# Substitutions in a minibinder against a Chloroflexota MPN domain-containing protein

The target was an MPN domain-containing protein from Chloroflexota, possibly a single domain of it. Its site consisted mostly of loops, mixing hydrophobic side chains with polar and charged ones.

Target sequence: MSFQKTISDQILLPIKIQRRLLAELINHSLEDDPNESCGLLLGTGDDADELHRMSNIADKPISRFTMDSDELLKAQEKVNKTKREFVAIYHSHTFTQGYPSKTDIKNAVAVASIATRHVIVSLVEKTRPVVRAFSINGDSVVTELVIETDGEPYRASD

Starting minibinder, 70 residues: MRRLSEVDVDDPVEYAAYLLEKARATPSKRPEEKRRILDSLEDILEMPEDAVNAGARRMAAALADLIRQG

Computed backbone of the complex, before any changes:
Amino acid sequence: MSFQKTISDQILLPIKIQRRLLAELINHSLEDDPNESCGLLLGTGDDADELHRMSNIADKPISRFTMDSDELLKAQEKVNKTKREFVAIYHSHTFTQGYPSKTDIKNAVAVASIATRHVIVSLVEKTRPVVRAFSINGDSVVTELVIETDGEPYRASD
Amino acid sequence: MRRLSEVDVDDPVEYAAYLLEKARATPSKRPEEKRRILDSLEDILEMPEDAVNAGARRMAAALADLIRQG
């Protein structure tokens, strides 16, 4: 990420997530509420083309997520066979806002070799799910990403 | 079981009851899991106001109370 900051600071890096994937992301999160949902966005570069649901095996699943290692291995085999990659890791916050917690940032640094982009769905207002995306690098630097859906920026109220 | 669209999600007690209905439809019955859920909800209830708004806090409290009763 050699030029994330622009002169104007008005340009944010995108993550491309089509409306159908955003809908599936939100549906998964609502299905698992009050437990946090988690999973992967598969695709190429910053362009997601598939949502891959994962089991949350955390001890405290209402406030934490942990992906199953066997499921993660199978997802890795899938992207290898299809010449794709993990575009992002996603999870939900069922009672809190959509910014990553200190624990989320620590864990994101630990898995940066898997993916550096993270998508968080906040269900703190159950009727108005809010999706936010971030890049979290190995130095714990959090940069919010613009979610582009079908060529337009995502607006949570839409 | 009711659909989410049939539930007043702005009423913390009604939504907490809906969440329990959903959990009973696909149950885990083990006491350890019930304790883990309660522990997580207590963690939520202890968080600062800027992390958990008043509505979410009331929802977590209502859910915890209903779980303790059942």

All structures and effects on binding described here came from computation, and none was measured. Each mutant was made from, and compared with, the incumbent, meaning the best design up to that point. The first incumbent, the starting design, could not be placed reliably on the target.

## K22L + L41F

Predicted binding was weaker with K22L + L41F. The mutant exchanged a charge in helix 1 for a hydrophobic side chain and put an aromatic ring in helix 2. Neither it nor the starting design had a dependable pose, so contacts could not explain the difference. The pair was dropped.

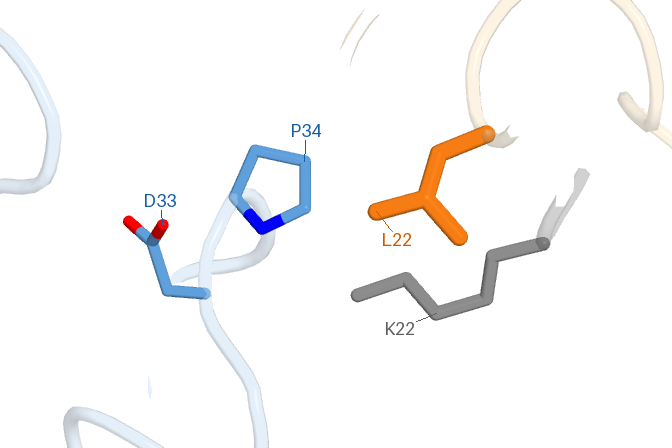
K22L near target Asp33 and Pro34, with the old side chain gray, the new one orange and target residues blue. These views use one predicted model apiece and draw its polar contacts as dashes; some don't hold up in repeat predictions, and the text doesn't count them.

## D43E + N53P

D43E + N53P made predicted binding stronger and gave a new incumbent. The binder now had a defined pose, in which Glu43 of helix 2 formed salt bridges with target Lys60 and Arg64, and Pro53 of helix 3 rested against target Val124. Glutamate's extra reach may have suited the basic patch, and proline may have steadied the start of its helix, but their contributions were not separated.

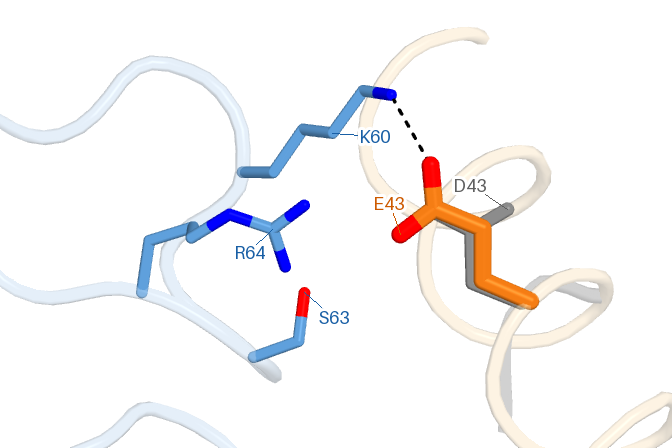
D43E beside target Lys60, Ser63 and Arg64.

## A56V

With A56V, predicted binding was far weaker, and the incumbent stayed. Ala56 in helix 3 had lain against target Phe95, whereas the mutant had no reliable placement. Valine, which is bulkier and branches close to the backbone, may have crowded that spot or strained the helix.

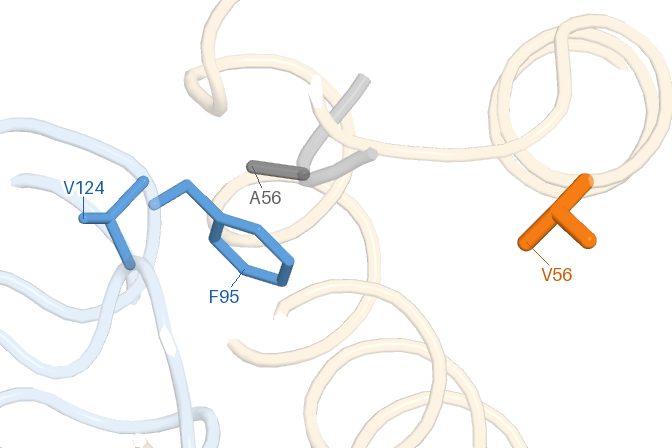
A56V with target Phe95 and Val124.

## L41F + P48N

L41F + P48N gave much weaker predicted binding and was discarded. Binder Leu41 had contacted target Ile62 and Phe95, while Pro48, in a binder loop, had made no lasting contact. The mutant lost its defined pose, which could reflect the larger ring, a loop loosened by losing proline, or both.

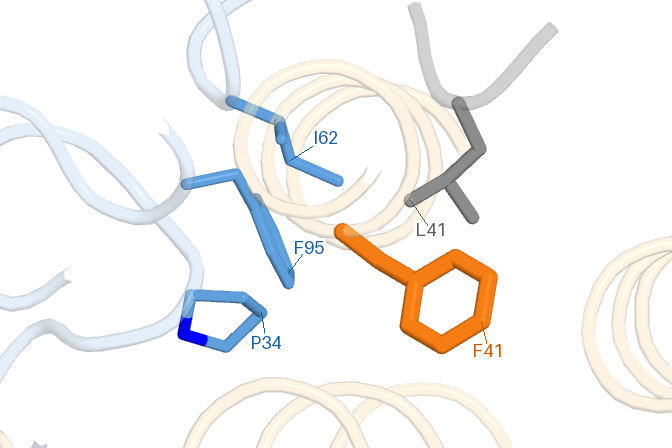
L41F with target Pro34, Ile62 and Phe95.

## L63V

Predicted binding became far weaker with L63V, so leucine stayed. From helix 3, Leu63 had reached target Pro34, but the valine mutant could not be positioned with confidence. Valine is shorter and less suited to helices, and either property may have mattered.

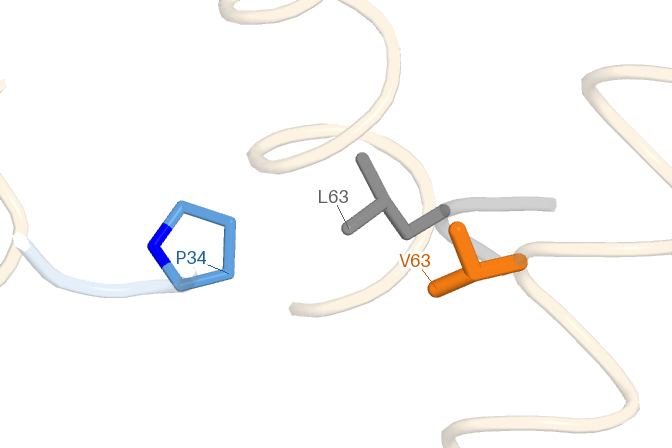
L63V next to target Pro34.

## R30M + I37V

The R30M + I37V mutant had much weaker predicted binding and was set aside. Arg30, in a binder loop, had no persistent partner on the target, while Ile37 in helix 2 had leaned on target Ile62. No dependable pose remained. Trimming that hydrophobic contact was a plausible cause, though losing the arginine could also have contributed.

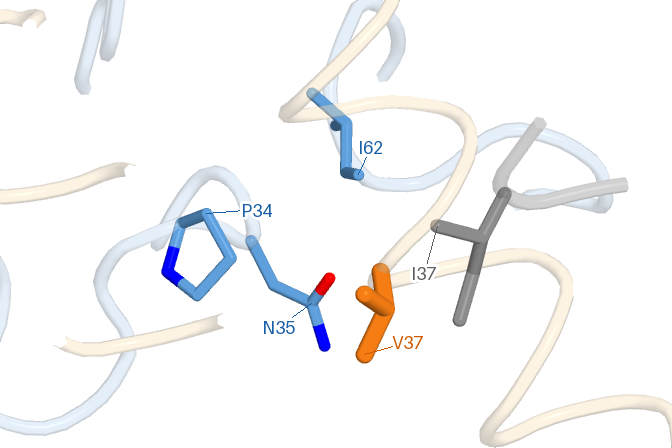
I37V with target Pro34, Asn35 and Ile62.

## A51M

A51M led to stronger predicted binding and was carried forward. Ala51, in the loop before helix 3, had only grazed target Phe95, Thr96 and Gln97. Met51 formed a hydrogen bond from its backbone to that of Gln97, suggesting a better-placed loop more than a specific side-chain fit. Elsewhere, binder Leu4 gained contact with target Leu30 and binder Ala56 with target Val124, while binder Arg36 left target Asp59.

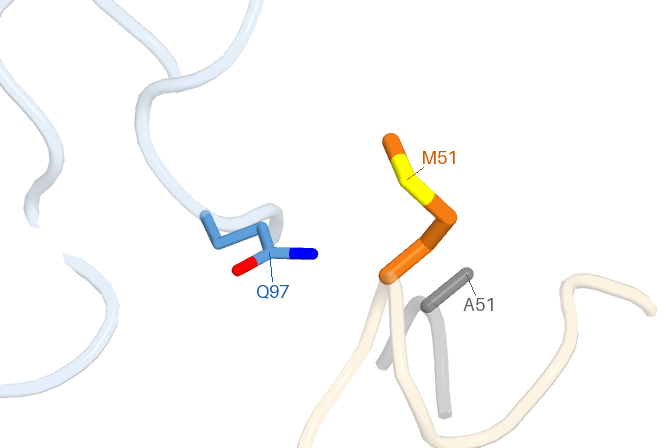
A51M beside target Gln97.

## A62F

For A62F, predicted binding was far weaker, leaving the incumbent in place. Ala62 in helix 3 had made no consistent target contact, and the mutant had no trustworthy pose. The large ring may have been hard to accommodate in this version of the binder, although the contacts did not show why.

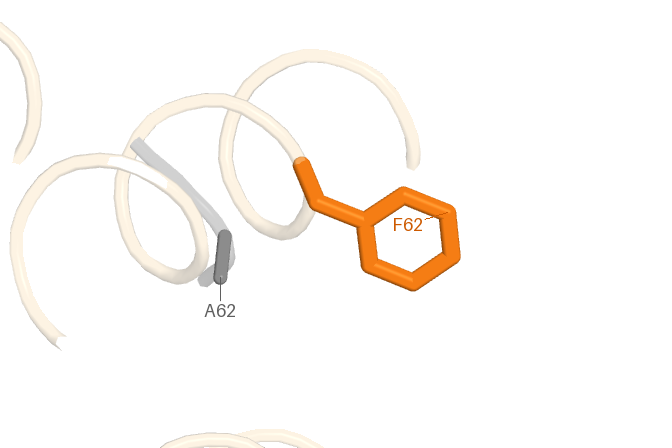
A62F, with no target residue near enough to draw.

## S40K

Much weaker predicted binding followed S40K, which was not kept. The small Ser40 in helix 2 had sat against target Ile62, and with lysine the binder no longer docked reliably. A long, positive side chain may have been too bulky there, or been repelled by target Lys60.

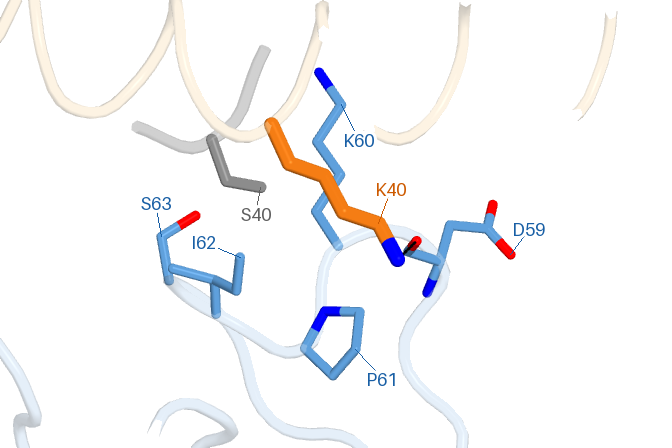
S40K with target Asp59, Lys60, Pro61, Ile62 and Ser63.

## Y15F

Y15F left predicted binding far weaker, and tyrosine was retained. Tyr15 in helix 1 had hydrogen-bonded to target Asp33 and lain against target Lys126, while the mutant's placement was uncertain. Phenylalanine lacks only the hydroxyl, so that hydrogen bond probably helped hold the incumbent's pose.

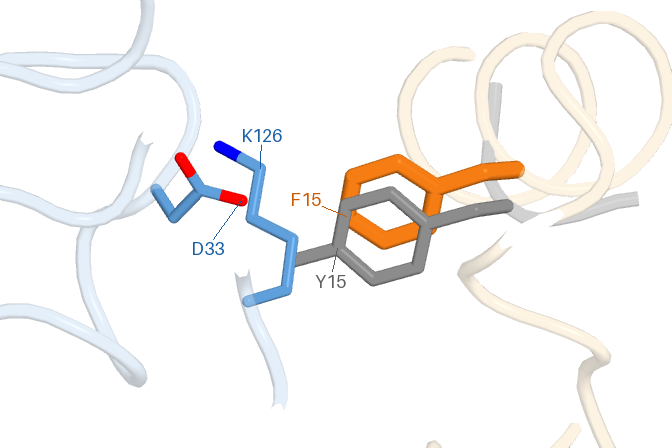
Y15F with target Asp33 and Lys126.

## E14D

Predicted binding was stronger with E14D, and this mutant became the incumbent. The substitution shortened a helix 1 side chain while keeping its negative charge. Neither residue made a stable contact with the target, so the contacts left the gain unexplained.

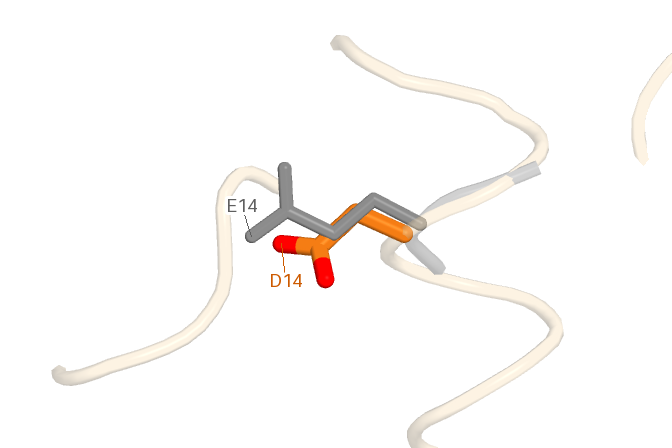
E14D, with no target residue within drawing distance.

## L41F + V52T

L41F + V52T produced stronger predicted binding, and both substitutions were kept. Binder Leu41 had by then contacted only target Phe95, whereas Phe41 spanned target Ile62 and Phe95. In the binder loop, Val52 had brushed target Phe95 and Thr96, while the more polar Thr52 settled against target Gln97.

The pose also shifted. Binder Glu43 gained a hydrogen bond to target Ser63, binder Ile44 met the same serine, and binder Glu49 formed a salt bridge with target Lys102. Binder Val9 left target Thr127, and binder Tyr15 released target Asp33 and Lys126. Because L41F had also appeared in two rejected pairs, its value may have depended on Thr52 or on the substitutions already adopted.

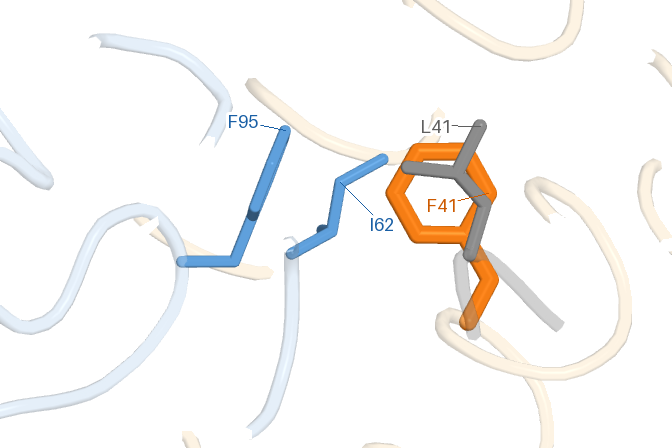
L41F with target Ile62 and Phe95.

## I44W + A54L

With I44W + A54L, predicted binding was much weaker, and neither was adopted. Ile44 in helix 2 had touched target Ser63 and Phe95, and Ala54 in helix 3 had touched target Val124. Enlarging both left no credible pose, perhaps because at least one position was already tightly packed.

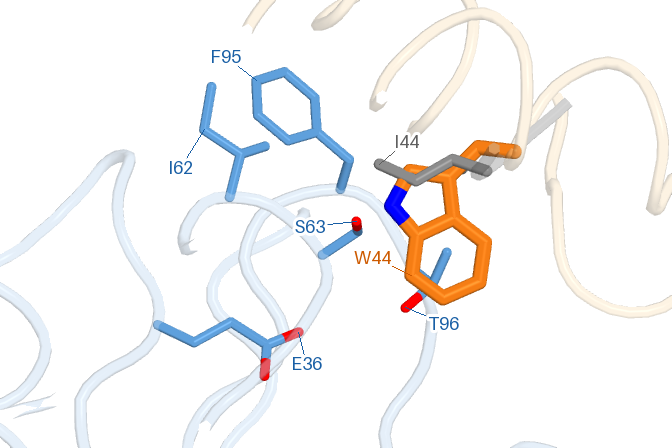
I44W with target Glu36, Ile62, Ser63, Phe95 and Thr96.

## A25R + A62F

Stronger predicted binding made A25R + A62F the incumbent. Position 25 in helix 1 had no regular target contact as either alanine or arginine. Binder Phe62, unlike the alanine it replaced, reached target Pro34 and Phe95, both natural partners for an aromatic ring. Binder Arg58 also gained contact with target Val124, while binder Ile44 lost target Phe95.

A62F alone had made predicted binding far weaker in an earlier incumbent. The intervening shift in pose may have made room for the ring, but a contribution from Arg25 could not be excluded.

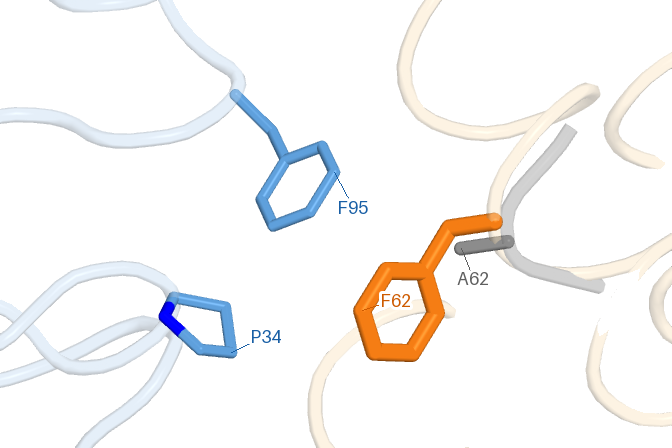
A62F with target Pro34 and Phe95.

## M51L + M59L

M51L + M59L resulted in weaker predicted binding, so both methionines stayed. Binder position 51 skimmed target Phe95 and Thr96 with either side chain, and position 59 in helix 3 stayed against Phe95. Binder Ile44 regained Phe95, and binder Glu49 and Asp50 gained hydrogen bonds to target Gln97, the former involving backbone. However, binder Thr52 lost Gln97 and binder Ala54 lost target Val124. The branched leucines may have fitted less well than flexible methionines, but these mixed changes gave no clear cause.

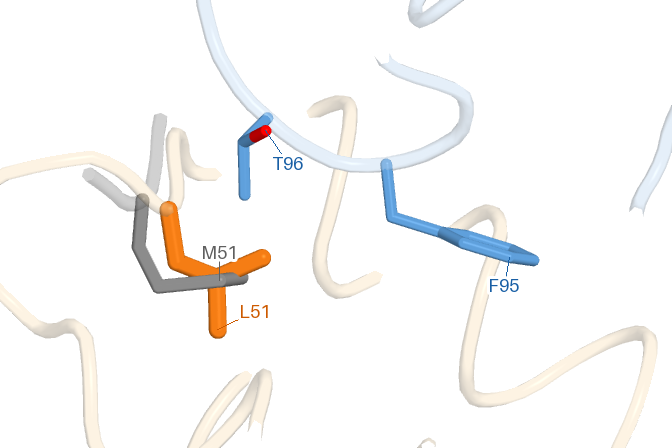
M51L near target Phe95 and Thr96.

## E43D

Predicted binding was about the same with E43D, and the incumbent kept glutamate. Binder Asp43 preserved the salt bridge to target Lys60 but lost the one to Arg64, along with the hydrogen bond to Ser63. Those extra contacts apparently added little at this stage, which cautioned against crediting the earlier D43E + N53P gain to glutamate alone.

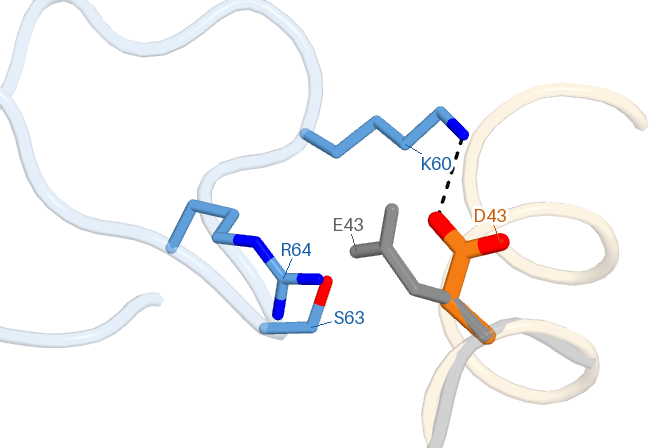
E43D beside target Lys60, Ser63 and Arg64.

## E14D + A25R + L41F + D43E + A51M + V52T + N53P + A62F

The best design overall was the incumbent established by A25R + A62F. It had a confidently modelled interface and far stronger predicted binding than the start.

Final sequence: MRRLSEVDVDDPVDYAAYLLEKARRTPSKRPEEKRRILDSFEEILEMPEDMTPAGARRMAAFLADLIRQG

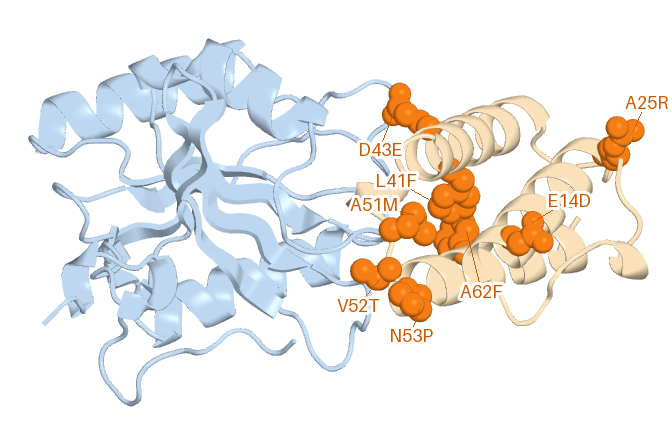
The final complex, with the target pale blue, the binder pale orange and side chains that differ from the start as orange spheres.

The predictions favored hydrophobic cover for target Pro34, Ile62 and Phe95, supplied by binder Ile37, Met59 and the aromatic Phe41 and Phe62. Both rings were accepted only in particular combinations. Compact side chains suited binder Ser40, against target Ile62, and binder Ala54, against target Val124, while the medium-sized binder Ile44 lay on target Ser63 and Thr96.

Around this patch, the favored design matched charges: an acid at binder position 43 faced target Lys60, binder Glu49 faced target Lys102, and binder Arg58 faced target Asp33. Arg58 also hydrogen-bonded to the backbone of target Thr94 and Leu123 and lay along Phe95, Val124 and Lys126, despite that lysine's like charge. In the binder loop, Asp50 paired its backbone with target Gln97, with Thr52 packed alongside.

The predictions argued against valine at binder positions 56 or 63, lysine at 40, enlarging 44 and 54 together, and removing the Tyr15 hydroxyl while the pose still used it.